# Side chains at a minibinder's interface with a bacterial transcription regulator

A tryptophan at the end of a helix is the landmark of this site on the target, a bacterial transcription regulator protein. An 82-residue minibinder surrounds it and reaches across the neighbouring helices. All structures and binding changes here are computational predictions, not experimental observations.

Target sequence: MPMQLKLIRTRKDYRAALAEAERLWDAPARSAQADQLDVLTLLIAHYERAHFAIDDPDPIDFLLHVMEARGLSRKDLEPYLGSRGRVSDILNRVRPLTLDMIRKLSAGLNLPADLLIQPYPVRSDCAELLSA

Starting binder: SAGFREAYNALAELLVDEADFEAVRSLIKSLIARGELSEEDLLALLRALRENRGRLYRRDPENAAEPVSRMKAIFREVVKAL

The binder's third and fourth helices meet that landmark, target Trp25, while its first helix lies along target Pro57 to His65. Each round makes substitutions in the current lead, the best binder so far.

## Round 1: Y8G/E39F/R55Y

Y8G/E39F/R55Y is predicted to impair binding severely. Originally, binder Tyr8 rests on target Pro57, while binder Glu39 and Arg55 form salt bridges with target Arg11 and Asp114. Losing these may explain the drop, but the variant cannot be placed reliably, so its contacts are unknown.

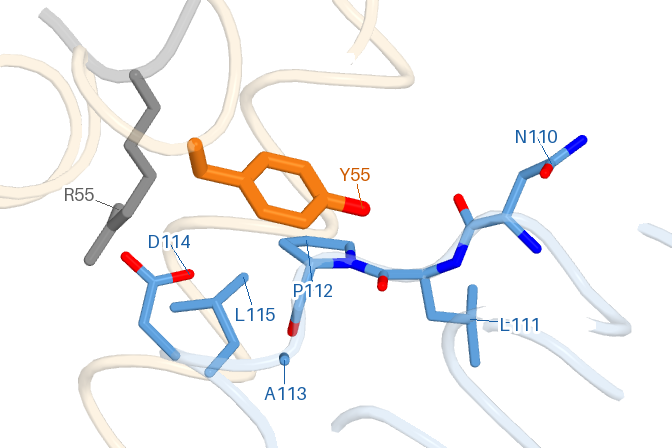
R55Y, overlaid on the earlier pose near target Pro112, Asp114 and Leu115, with the old side chain gray, the new one orange and target residues blue. Dashes in these pictures mark polar contacts in a single prediction; only those that persist from model to model count as bonds in the text.

## Round 2: A44K

A44K probably ranks worse, and the start remains the current lead. Lysine touches target Ile54 just as alanine does. Binder Phe4 leaves target Pro57, but the local contacts offer no clear explanation.

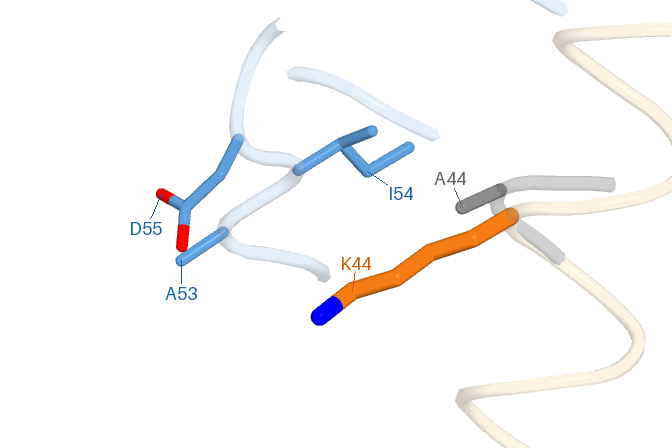
A44K beside target Ala53, Ile54 and Asp55.

## Round 3: L43V

L43V is predicted to improve binding and gives the new current lead. Leucine lies against target Tyr14 and Phe52, whereas valine meets target Glu48, Phe52 and Ile54. The shorter hydrophobic side chain may seat the helix better, since binder Glu39 also gains target Phe52, and binder Leu82 reaches target Tyr14.

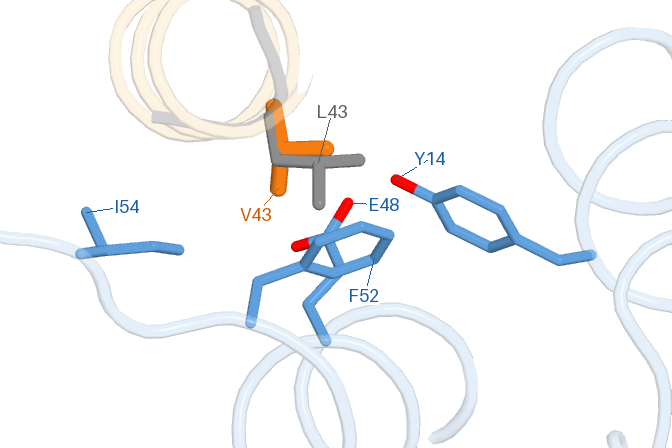
L43V among target Tyr14, Glu48, Phe52 and Ile54.

## Round 4: E39V/L49M/R53L

The predicted effect of E39V/L49M/R53L is strongly negative. Binder Val39 cannot form the salt bridge to target Arg11. Binder Leu53 still touches target Trp25 but lacks arginine's hydrogen bond to that backbone and its reach to target Leu37. Binder position 49 only grazes the tryptophan either way. The pose shifts, and either lost polar contact could contribute.

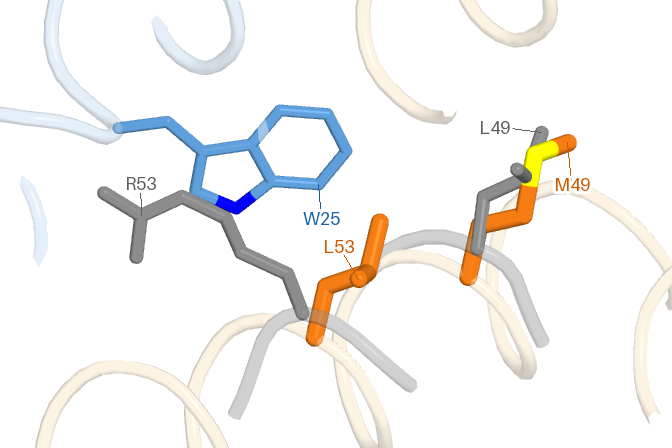
R53L and L49M near target Trp25, with the old binder overlaid on the new pose.

## Round 5: E13Y

E13Y ranks about the same and is not kept. Glutamate merely brushes the target, while tyrosine leans on target His65 and Val66 and hydrogen-bonds to target Arg70. Added contacts alone do not guarantee a better ranking.

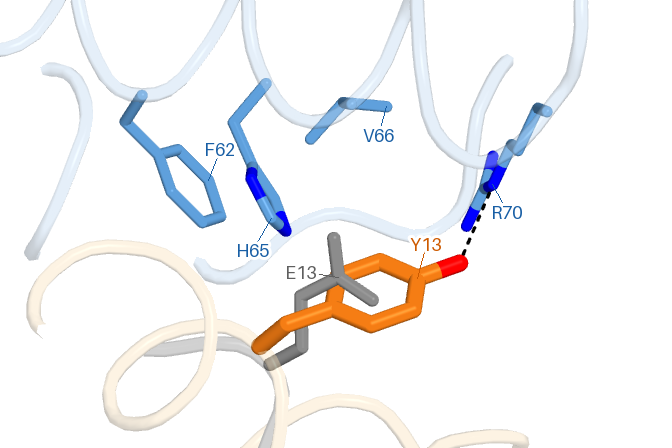
E13Y near target Phe62, His65, Val66 and Arg70.

## Round 6: V43N

V43N is expected to hurt. Asparagine keeps target Phe52 and hydrogen-bonds to target Tyr14, but gives up target Glu48 and Ile54. That bond may not repay the cost of stripping water from an amide in a largely hydrophobic patch.

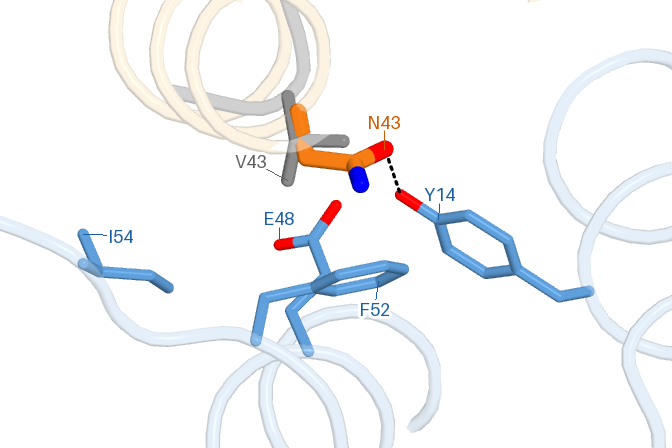
V43N among target Tyr14, Glu48, Phe52 and Ile54.

## Round 7: R5G/E6G/K72Q

R5G/E6G/K72Q leaves predicted binding essentially unchanged and is set aside. The salt bridges from binder Arg5 and Lys72 to target Asp61 and Asp26 disappear, and neither glycine holds a contact. Binder Gln72 stays on target Trp25 and hydrogen-bonds to the backbone of target Glu22. Either those bridges contribute little or the changes offset one another.

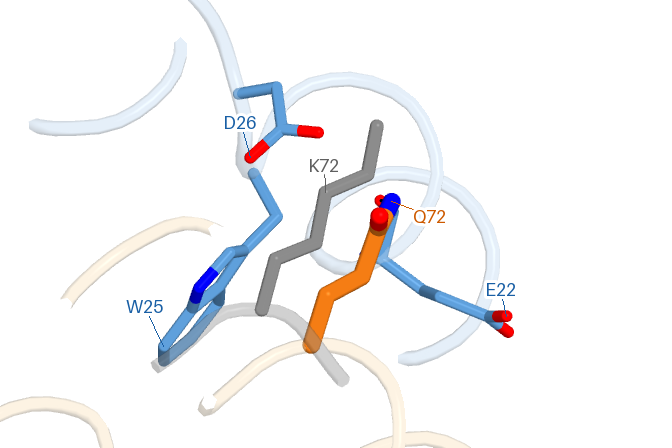
K72Q beside target Glu22, Trp25 and Asp26.

## Round 8: E40N

The predicted effect of E40N is neutral, so the current lead stands. The side chain trades target Phe52 for target Ala53, and binder Arg59 gains a salt bridge to target Asp114, apparently an even exchange.

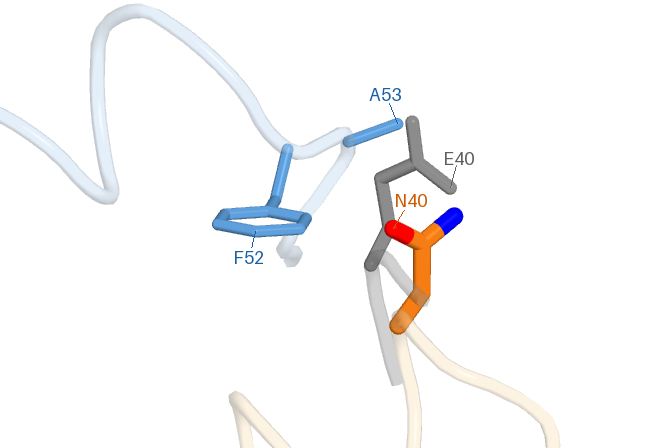
E40N next to target Phe52 and Ala53.

## Round 9: E13Y/A19V/Y57M

E13Y/A19V/Y57M ranks far better, and all three substitutions join L43V in the current lead. Replacing a loosely placed glutamate, binder Tyr13 now nestles against target Pro57, Asp61, Phe62 and His65 and hydrogen-bonds to the backbone of target Asp58. Binder Phe4 and Tyr8 leave that proline, binder Leu15 gains target His65 and Val66, and binder Glu18 pairs with target Arg70.

Binder Met57 touches target Ala29 as tyrosine did, and binder position 19 has no lasting contact before or after. Since E13Y alone is neutral, one or both companions may help its loop settle differently.

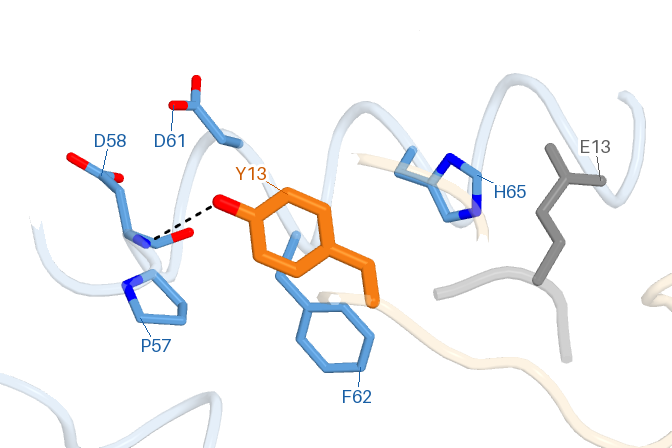
E13Y among target Pro57, Asp58, Asp61, Phe62 and His65, with the old binder overlaid on the new pose.

## Round 10: R47S

R47S is expected to make little difference and is not adopted. Arginine lies on target Ile54 and hydrogen-bonds to its backbone, while serine only skims target Glu48. The arginine's contacts therefore seem dispensable.

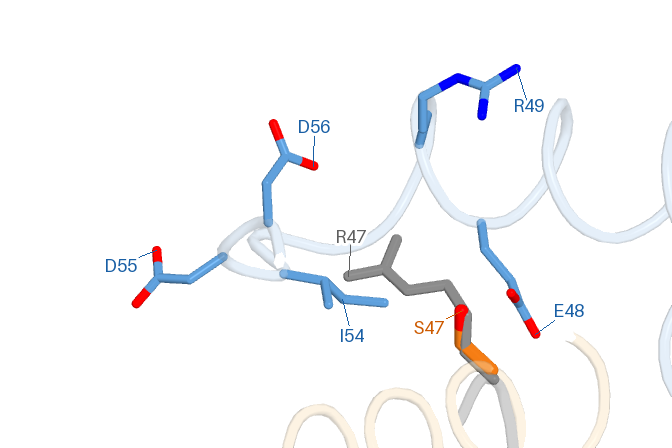
R47S near target Glu48, Ile54 and Asp56.

## Round 11: Y13E

Y13E is predicted to impair binding. Glutamate hydrogen-bonds to target His65 but loses the ring's broader packing, and binder Leu15 and Glu18 lose their round 9 gains. This reversal isolates binder Tyr13 as a contributor once Val19 and Met57 are present.

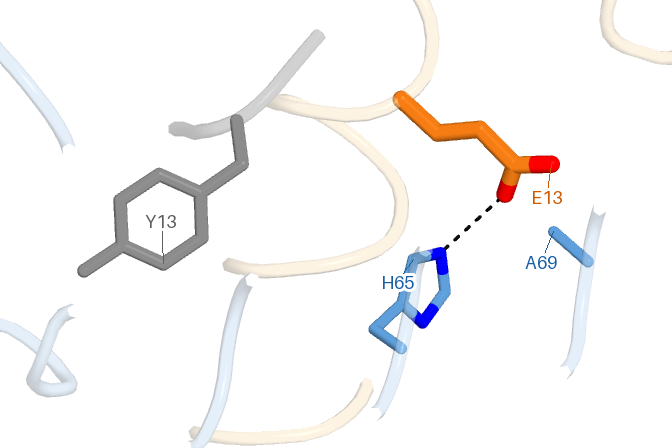
Y13E near target His65 and Ala69, with the old binder overlaid on the new pose.

## Round 12: R53M/M57I/M71V

R53M/M57I/M71V ranks far worse. Binder Met53 keeps target Trp25 but loses target Leu37 and cannot donate arginine's hydrogen bonds to the backbone of target Trp25 and Ala27. Binder Ile57 loses target Ala29, and binder Val71 loses a faint touch on the tryptophan. The missing hydrogen bonds are plausible causes, though not isolated here.

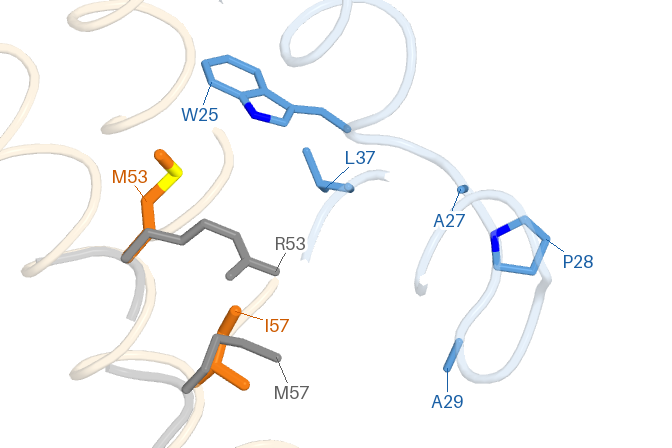
R53M and M57I near target Trp25, Ala27, Ala29 and Leu37.

## Round 13: L46V/R55L/K72R

For L46V/R55L/K72R, the predicted effect is negative. Binder Val46 scarcely reaches target Leu18, and binder Leu55 forfeits the salt bridge to target Asp114 along with nearby packing. Binder Arg72 preserves lysine's contacts and adds a hydrogen bond to the backbone of target Glu22, making the two shortened side chains likelier causes.

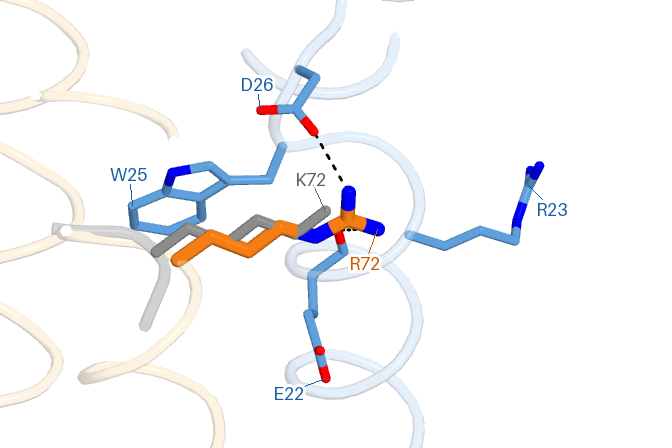
K72R beside target Glu22, Trp25 and Asp26.

## Round 14: R50F

R50F is expected to hurt. Phenylalanine keeps target Trp25 and Ile44 and adds target Leu18, Ala21 and Thr41, but loses the salt bridge to target Glu48. Charge pairing appears to be worth more here than extra hydrophobic contact.

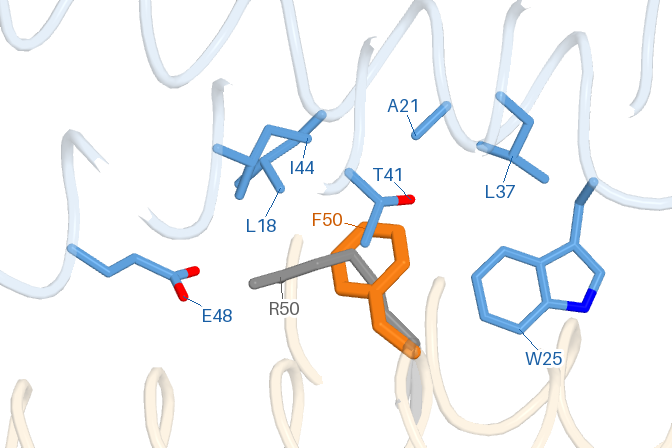
R50F among target Leu18, Ala21, Trp25, Thr41, Ile44 and Glu48.

## Round 15: M57I

On its own, M57I ranks worse. Isoleucine loses target Ala29, and binder Arg53 loses its hydrogen bond to the backbone of target Ala27. Methionine and tyrosine both reach this target loop, suggesting that the branched isoleucine is too short.

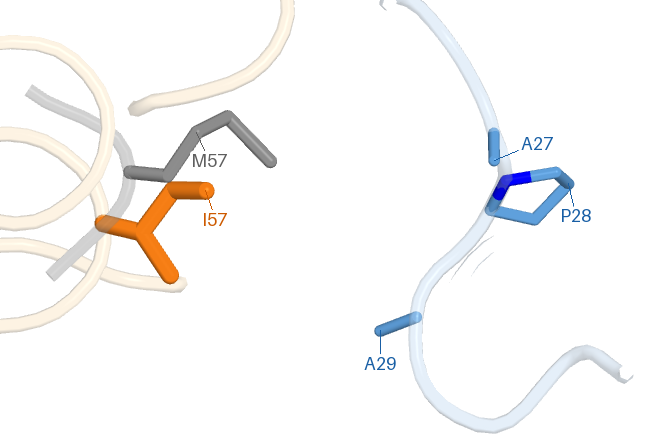
M57I beside target Ala27, Pro28 and Ala29.

## Round 16: V43L/R50H/R55M

V43L/R50H/R55M is predicted to impair binding greatly. Binder Leu43 returns to target Tyr14, undoing round 3. Binder His50 touches target Thr41 and Ile44 without bridging to target Glu48, and binder Met55 loses hold of the patch around target Asp114. All three could share in the loss.

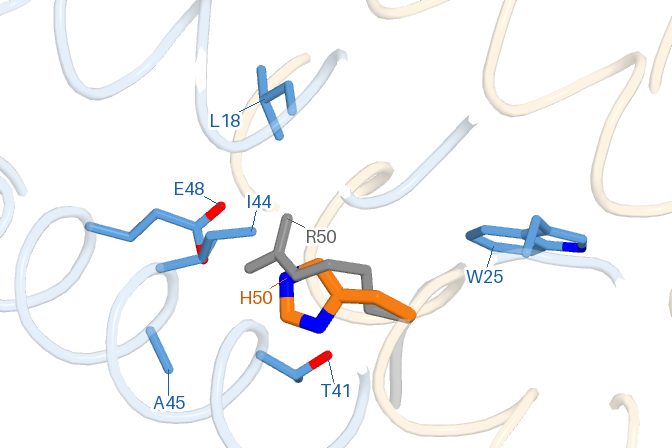
R50H near target Trp25, Thr41, Ile44 and Glu48.

## Round 17: E40W/A44W/R53I

E40W/A44W/R53I has a strongly negative predicted effect. The new tryptophans spread over target Phe52, Ile54 and Asp55, while binder Ile53 touches target Trp25 without arginine's backbone hydrogen bonds. The pose shifts and binder Tyr13 loses much of its seat, perhaps through added bulk, lost anchoring or both.

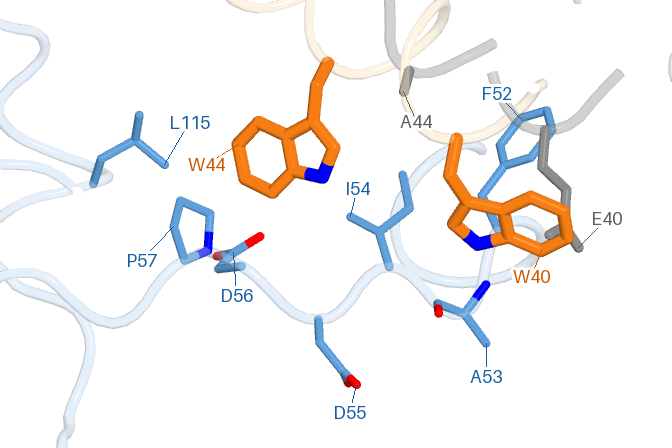
E40W and A44W along target Phe52, Ile54 and Asp55.

## What this target wants

The best design overall comes from round 9. It carries E13Y/A19V/L43V/Y57M and ranks far better than the start.

Final binder: SAGFREAYNALAYLLVDEVDFEAVRSLIKSLIARGELSEEDLVALLRALRENRGRLMRRDPENAAEPVSRMKAIFREVVKAL

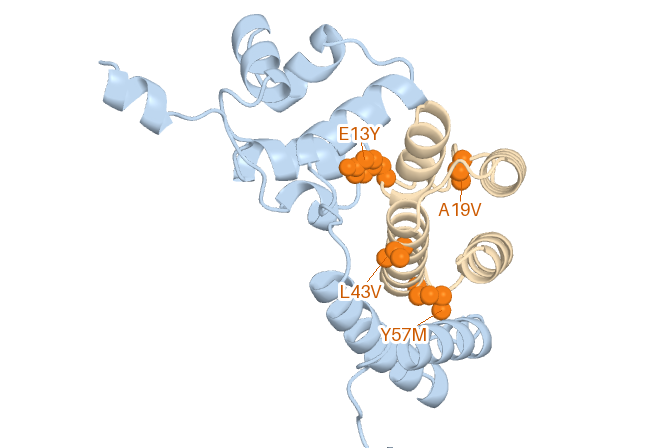
The final complex, with the target pale blue, the binder pale orange and side chains that differ from the start as orange spheres.

The predictions favor a compact hydrophobic valine at binder position 43, against target Phe52 and Ile54, and arginine at binder position 50, paired with target Glu48. They also favor binder Tyr13 near target Pro57 and Phe62, when accompanied by binder Val19 and a long, flexible Met57 that reaches target Ala29.

Combined substitutions suggest, less directly, keeping binder Arg53 for the target backbone at Trp25 and Ala27, binder Arg55 for target Asp114, and binder Glu39 for target Arg11. Binder positions 5, 6, 40, 47 and 72 appear more tolerant.

The predictions disfavor leucine or asparagine at binder position 43, isoleucine at 57, and variants that trade the arginines at 50, 53 or 55 for uncharged side chains, even when the replacement touches more of the target.